User: Which surface of the ribosomal silencing factor RsfS from Amylolactobacillus does this nanobody cover?

Target: MNSKDLLKLIVGAVDEKHGEEIIVYDMRGISILSDYVVITNGNSNRQAHAITENVSEKLKEVNYYDFNIEGNKDSNWLLIDAKEVLVNVFTDEAREFYGLEKLWSDAKEIPVAELVD

Starting nanobody: QVQLVESGGGLVQAGGSLRLSCAASGSTFGISLMGWYRQAPGKQREVVATSRGSRPLGYADSVKGRFTISRDNDKNTVDLQMNNLKPEDTADYYCRAVQLISPDYPYDYWGQGTQVTVSS

Predicted structure:
């Protein structure tokens, strides 16, 4: 599975659980840390966790196990490290508070419409 | 409460290297983000590099390929290895940590800073 197919699977899983304000940065040629960065938020810790778990379940369904999750049910920021795709799931207020988008905002955005049919 | 102590700054010639270190102490449970920021004279503070757990999340464009962030969660330390330093890297470098005790009450901590001066 190439990193673009992985990205589509992940964004689909985020969208299925109603992840809000989904942004995808194309980091290829800009960073060696990952090919793509996904950012989204849920309206609560519970929704952020549900989004994260759905991503995990979809990855496992296609036998992709090379990922780790940072954070727990009480976190306001969950990180799914799927190696080539880095997924950040925030609560609403946490997204601005951490201010992480400045690390990635020099990259080109991929329209979410291209990633979900 | 979290205390952050930076070390490793100093004067170095262009092309040289420095390693900054930041240690978090006190009640360190729940620290999520640790990172390095810098502020050059007359400029706004800018992000240099951040991490979550042992995972680097990104670097400012101006330092990519030259700086490496590393984090030791067991010791609550974050280091910044700075190679091939340039005069434009001259700044006060600050460590940041975010602690989450409760989802509604994140605590944002900053160190006192360590000055890096790169001479030509």
């Amino acid at each position: 599975m190439n990193s673009k197919d992985l990205l589509k699977l992940i964004v689909g899983a985020v969208d299925e659980k109603h992840g809000e304000e989904i942004i995808v940065y194309d980091m290829r040629g800009i960073s060696i840390l990952s090919d793509y960065v996904v950012i989204t938020n849920g309206n609560s810790n519970r929704q952020a966790h549900a989004i994260t778990e759905n991503v995990s379940e979809k990855l496992k369904e296609v036998n992709y196990y090379d990922f780790n999750i940072e954070g727990n049910k009480d976190s306001n920021w969950l990180l799914i490290d799927a190696k080539e795709v880095l997924v950040n799931v925030f609560t609403d207020e946490a997204r601005e508070f951490y201010g992480l988008e400045k690390l990635w905002s020099d990259a080109k955005e991929i329209p979410v419409a291209e990633l979900v049919d | 409460q979290v205390q952050l102590v930076e070390s490793g700054g100093g004067l170095v010639q262009a092309g040289g290297s420095l390693r900054l270190s930041c240690a978090a102490s006190g009640s360190t449970f729940g620290i999520s983000l640790m990172g390095w920021y810098r502020q050059a004279p007359g400029k706004q503070r800018e992000v240099v590099a951040t991490s979550r757990g042992s995972r680097p999340l990104g670097y400012a464009d101006s330092v990519k390929g030259r700086f490496t962030i590393s984090r030791d969660n067991d010791k609550n330390t974050v280091d910044l290895q700075m190679n091939n330093l340039k005069p434009e890297d001259t700044a006060d470098y600050y460590c940041r940590a975010v602690q989450l005790i409760s989802p509604d009450y994140p605590y944002d901590y900053w160190g006192q800073g360590t000055q890096v001066t790169v001479s030509s």

Advisor: It covers a hydrophobic patch formed by the target's strand residues Trp77 and Leu79 and helical residues Phe97, Tyr98, Leu100 and Leu103, with acidic Glu70 and Asp81 alongside. Numbering is sequential along each chain, without an antibody scheme. All structures and binding effects here come from computation, not measurement.

User: Each step edits the best binder so far, the parent sequence. Binder Pro56 in CDR2 touches target Leu33, and Pro106 in CDR3 touches target Phe97. Quick check on P56I with P106L: gain, loss, or wash?

Advisor: A predicted gain, so both carry forward. Leu106 still meets Phe97, while Ile56 only grazes target Leu33. Binder Ser32, Lys64 and Leu100 lose interactions with target Tyr98, Ile30 and Asn76, respectively, so the contacts don't explain the gain.

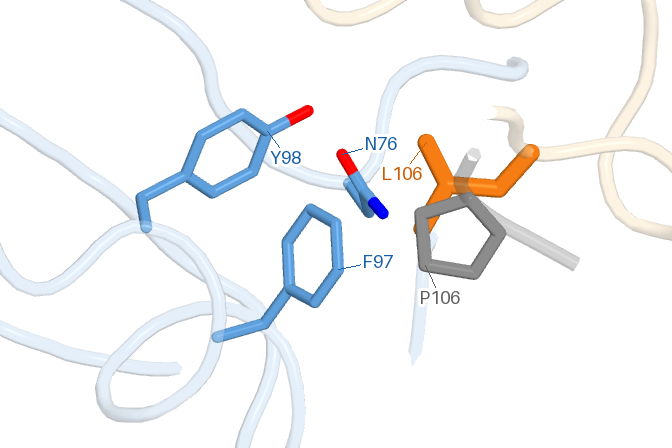
P106L beside target Phe97 and Tyr98, with the old side chain gray, the new one orange and target residues blue. Here and below, any dashes link polar atoms that lie close in one sampled model; the discussion ignores those that don't recur across predictions.

User: In CDR3, Val98 rests against target Phe97 and Tyr98, and binder Leu100 against target Ser75. Does V98M with L100S leave the target bound more firmly?

Advisor: No, about as firmly in the prediction, so the parent sequence stays. Met98 touches the same rings, and Ser100 hydrogen-bonds to target Asn76. Binder Ser32 gains contact with target Trp77, but binder Arg96 loses its hydrogen bonds to the target backbone. Gains and losses may cancel.

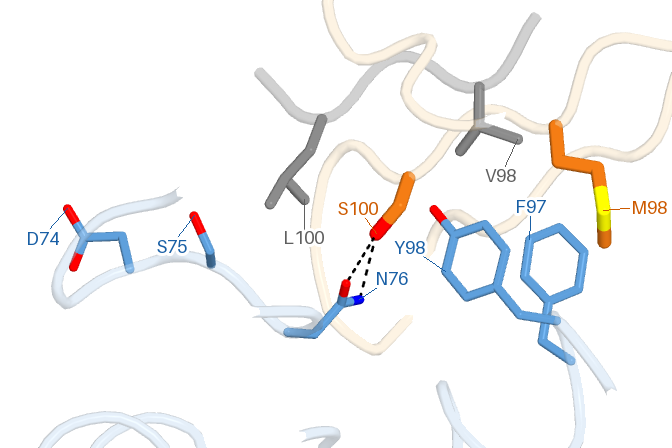
V98M and L100S with target Ser75, Asn76, Phe97 and Tyr98.

User: Ser32 in CDR1 only brushes target Tyr98, which binder Val98 contacts along with Phe97. Evaluate the effect of S32N with V98M on affinity.

Advisor: Predicted affinity decreases sharply. No reliable bound arrangement emerges, and this step alone cannot divide the blame between the edits.

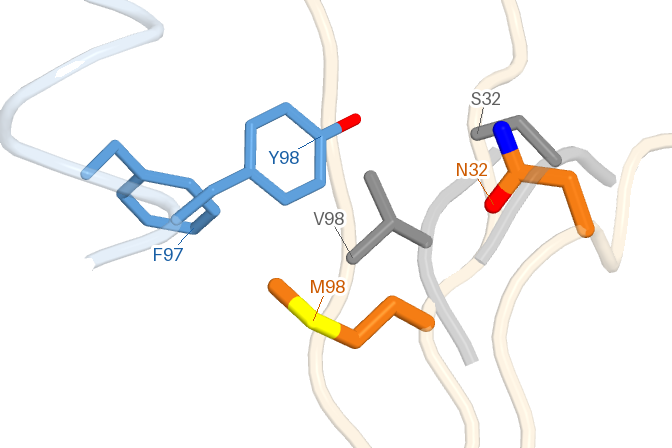
S32N and V98M with target Phe97 and Tyr98.

User: Before I order V98M alone, replacing the valine against those same rings, does it hurt binding?

Advisor: Yes, predicted binding suffers badly, and the binder has no dependable placement. Compact, branched valine may fit here better than long, flexible methionine. Yet methionine is tolerated alongside L100S, so its cost apparently depends on the surrounding loop.

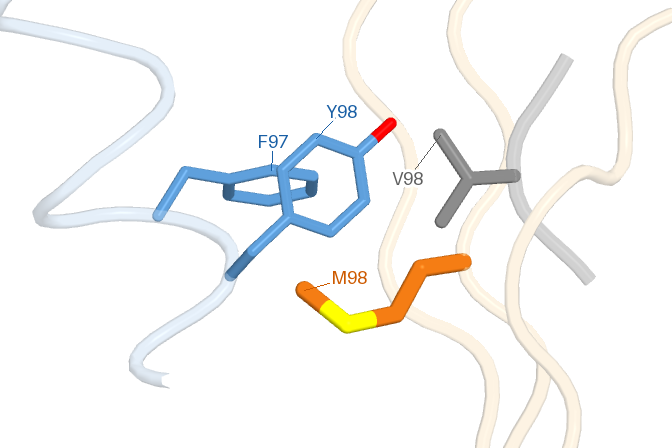
V98M beside target Phe97 and Tyr98.

User: Tyr59 in CDR2 lies against target Leu33. Does Y59K make a better or a worse binder?

Advisor: A much worse binder, as modelled, with no trustworthy complex to inspect. A charged lysine may be poorly suited to this hydrophobic spot.

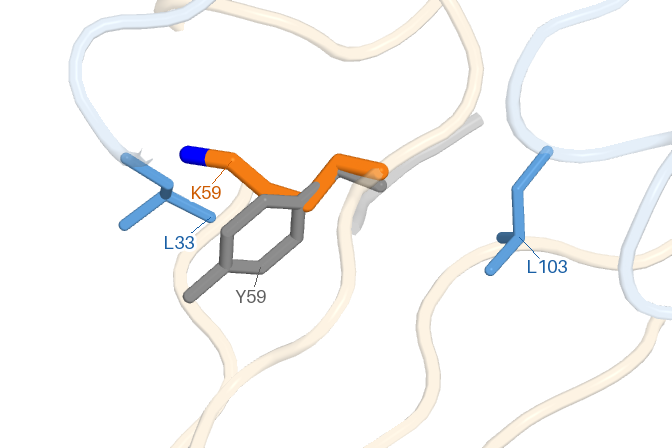
Y59K with target Leu33 and Leu103.

User: Gly53 in CDR2 scarcely reaches target Glu70. Imagine the parent sequence with only G53A changed. How does its affinity compare?

Advisor: Its computed affinity is far lower. The binding geometry becomes uncertain, and the contacts don't explain why one methyl group costs so much.

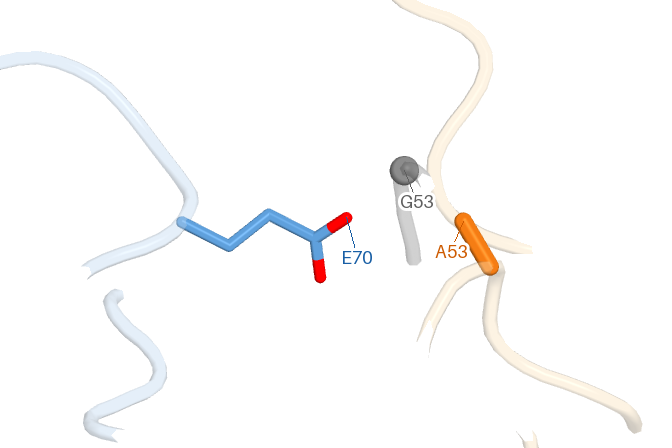
G53A beside target Glu70.

User: Binder Leu33 in CDR1 touches target Trp77 and Tyr98, while Arg96 in CDR3 hydrogen-bonds to the backbone of target Phe97 and Tyr98. L33V with R96K: gain, loss, or wash?

Advisor: A large predicted loss, without a convincing bound structure. Valine has less reach than leucine, and lysine lacks arginine's broad array of hydrogen-bond donors. Either change could be responsible.

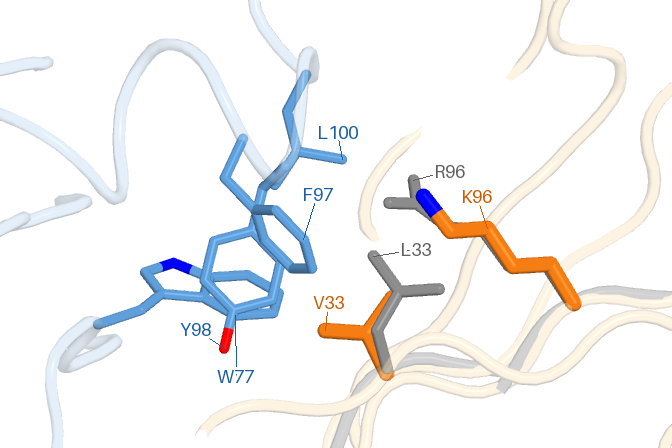
Overlay of L33V and R96K with target Trp77, Phe97 and Tyr98.

User: Arg52 in CDR2 lies against target Glu70, Trp77 and Leu79 and hydrogen-bonds to Trp77's backbone. Does R52Y hold the target more firmly?

Advisor: No, far less firmly by prediction, and its placement is unresolved. A rigid, neutral ring probably cannot reproduce arginine's mix of packing, hydrogen bonding and positive charge near Glu70.

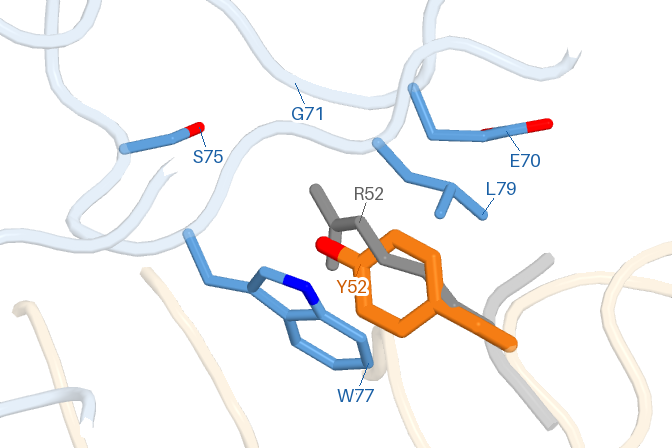
Overlay of R52Y with target Glu70, Trp77 and Leu79.

User: Leu57 in CDR2 contacts target Trp77 and Leu79, and its backbone hydrogen-bonds to target Trp104. Binder Leu106 touches target Phe97. Evaluate L57Q with L106M.

Advisor: Expected affinity decreases greatly, and no clear binding mode remains. Putting polar glutamine on the hydrophobic patch is a plausible cause, though Met106 may contribute.

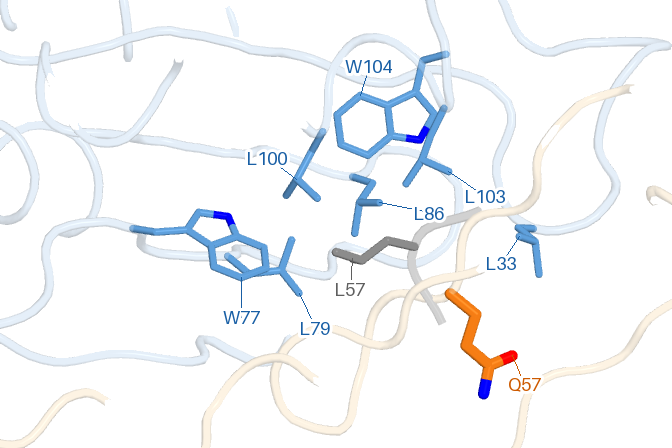
Overlay of L57Q with target Trp77, Leu79 and Trp104.

User: Binder Tyr59 touches target Leu33, and Pro103 in CDR3 touches target Asp74. Before I order Y59T with P103V, does the pair hurt binding?

Advisor: No, it is predicted to help, and both edits enter the parent sequence. Thr59 just brushes target Leu103, and Val103 keeps the Asp74 contact. Target Glu70 gains a salt bridge with binder Arg52 and a hydrogen bond with binder Ser54, while framework Lys64 again meets target Ile30. CDR2 may sit better, though neither edit can be credited alone.

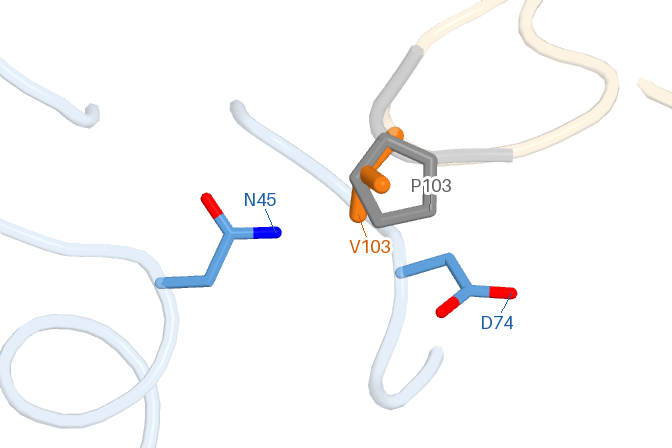
P103V with target Asn45 and Asp74.

User: Binder Val98 sits on target Phe97 and Tyr98, and binder Val103 on target Asp74. Does V98K with V103N make a better or a worse binder?

Advisor: A far worse one in the prediction, with no credible docked position. Lysine's length and charge may be unwelcome where valine fits, but the effect of Asn103 can't be separated out.

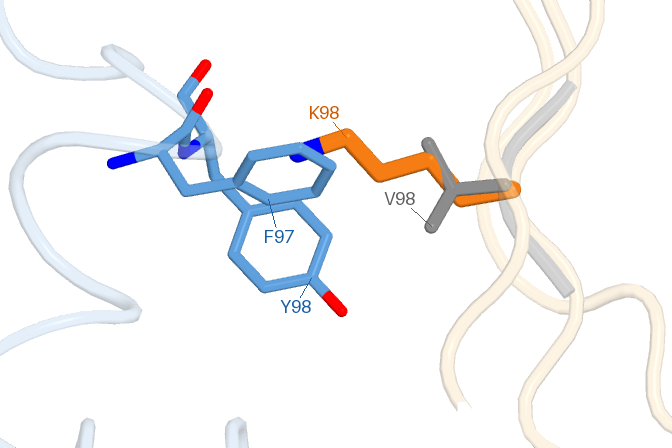
Overlay of V98K with target Phe97 and Tyr98.

User: Binder Gly53 still only skims target Glu70. Imagine a version differing only by G53R. How does its affinity compare?

Advisor: Its modelled affinity is higher, so G53R is kept. Arg53 hydrogen-bonds to Glu70 through its own backbone, and binder Arg52 adds a bond to Glu70's backbone, though binder Arg55 leaves target Leu79. Positive charge may suit this acidic area, even without a salt bridge from Arg53. Alanine's loss in an earlier parent sequence therefore doesn't show that glycine is required.

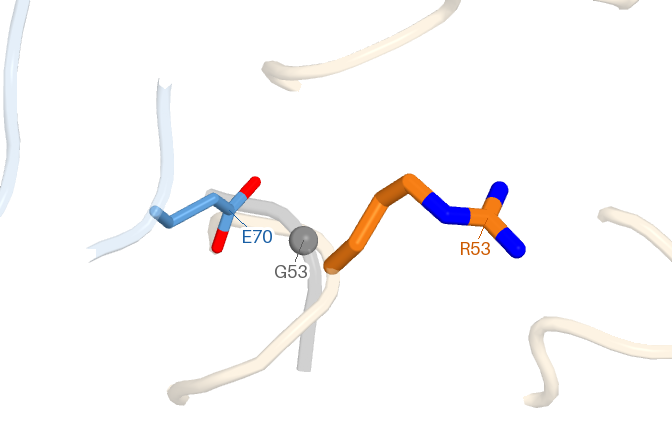
G53R beside target Glu70.

User: Binder Arg52 now salt-bridges target Glu70, bonds to the backbones of Glu70 and Trp77, and lies against both and Leu79. R52F: gain, loss, or wash?

Advisor: A predicted loss. The binder sits differently, with Phe52 among target Leu33, Trp77, Leu79, Leu100 and Trp104. That hydrophobic packing apparently doesn't repay the lost polar bonds.

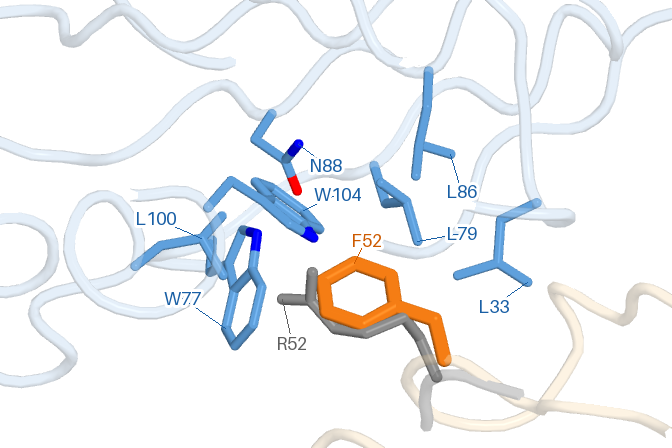
Overlay of R52F with target Leu33, Trp77, Leu79 and Trp104.

User: Arg55 in CDR2 salt-bridges target Asp81, touches target Leu86 and bonds to the backbones of target Leu33 and Lys83. Binder Leu100 touches target Ser75. Does R55F with L100Y bind more firmly?

Advisor: No, much less firmly, as computed. Phe55 meets target Glu70, Leu79 and Asp81, while Tyr100 bonds to target Asp74's backbone and touches Ser75 and Asn76. Arg55's polar bonds vanish, as do those from binder Arg53 and Ser54 to Glu70. Losing that network is the likely cost, although neither edit is isolated.

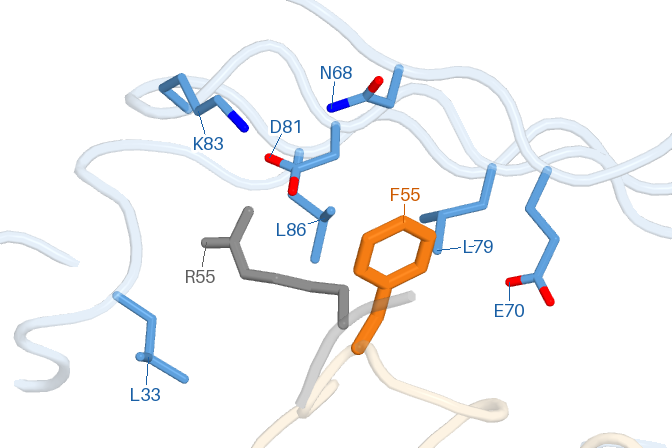
R55F with target Glu70, Leu79, Asp81 and Lys83.

User: Binder Ser32 now has no consistent contact, while binder Arg52 holds target Glu70, Trp77 and Leu79. Evaluate S32N with R52F.

Advisor: Predicted affinity decreases steeply. In an altered arrangement, Asn32 touches target Trp77, and Phe52 lies among the target's leucines and tryptophans without arginine's polar bonds. The drop exceeds that of R52F alone, suggesting asparagine adds a cost here.

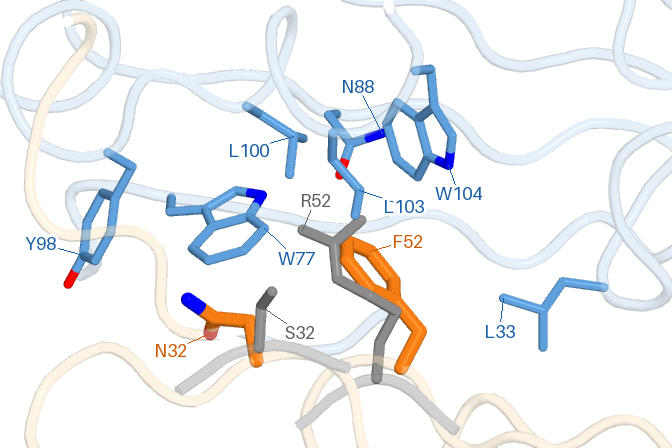
Overlay of S32N and R52F with target Trp77, Tyr98 and Trp104.

User: Binder Leu100 touches target Ser75, and binder Val103 now hardly reaches target Asp74. Before I order L100S with V103P, does the pair hurt binding?

Advisor: No, predicted binding improves, and both are kept. Ser100 hydrogen-bonds to target Asn76, and the restored Pro103 meets target Asn45 and Asp74. Binder Ser32 engages target Trp77 and Tyr98, and binder Leu57 reaches target Leu100, though Arg55 loses its bond to target Lys83. Serine may suit this polar target loop while proline stiffens CDR3, but their separate shares are unknown.

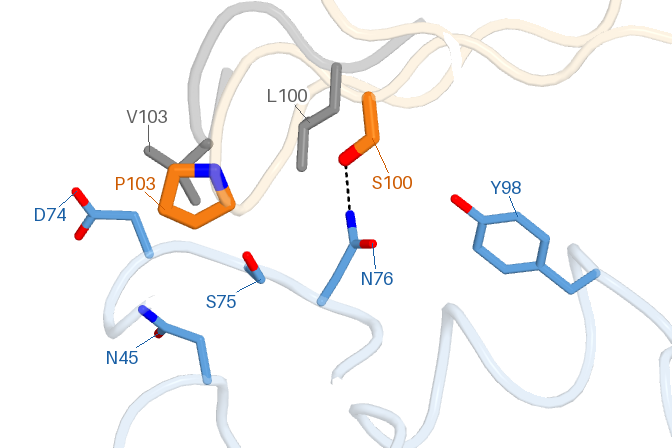
L100S and V103P with target Asn45, Asp74 and Asn76.

User: Which design is best overall?

Advisor: The one carrying G53R, P56I, Y59T, L100S and P106L. It is predicted to bind far better than the start, with a confidently modelled interface.

Its sequence: QVQLVESGGGLVQAGGSLRLSCAASGSTFGISLMGWYRQAPGKQREVVATSRRSRILGTADSVKGRFTISRDNDKNTVDLQMNNLKPEDTADYYCRAVQSISPDYLYDYWGQGTQVTVSS

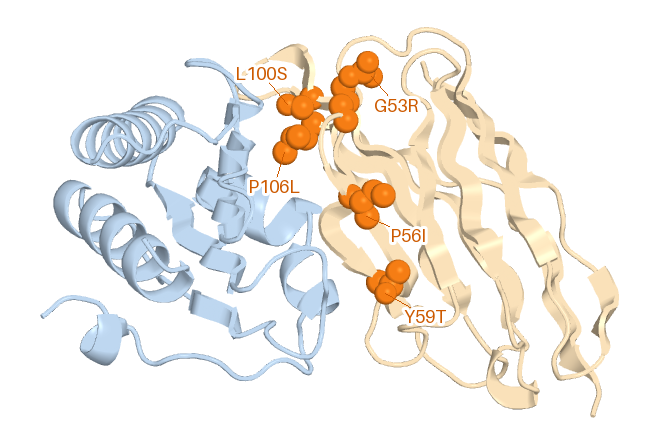
The whole complex, with the target pale blue, the binder pale orange and side chains that differ from the start as orange spheres.

User: What does this target want from a binder?

Advisor: The predictions favor a hydrophobic center bordered by polar bonds. In CDR2, they favor Arg52, Arg53 and Ser54 at target Glu70, and Arg55 at target Asp81. In the center, they favor aliphatic side chains, with binder Leu33, Leu57, Val98 and Leu106 covering target Trp77, Leu79, Phe97 and Tyr98. Binder Ser32, Arg96 and Ser100 supply surrounding hydrogen bonds, and Pro103 rests on target Asn45 and Asp74.

They disfavor aromatic rings at binder position 52 and, in the sequences tried, lysine at 59, alanine at 53 and methionine at 98 without Ser100. Evidence against Asn32, Val33, Phe55, Gln57, Lys96 and Lys98 in the binder is less direct, since it comes from paired edits. Above all, they favor keeping the CDR2 arginines bonded to the target's acidic residues over trading them for more hydrophobic contact.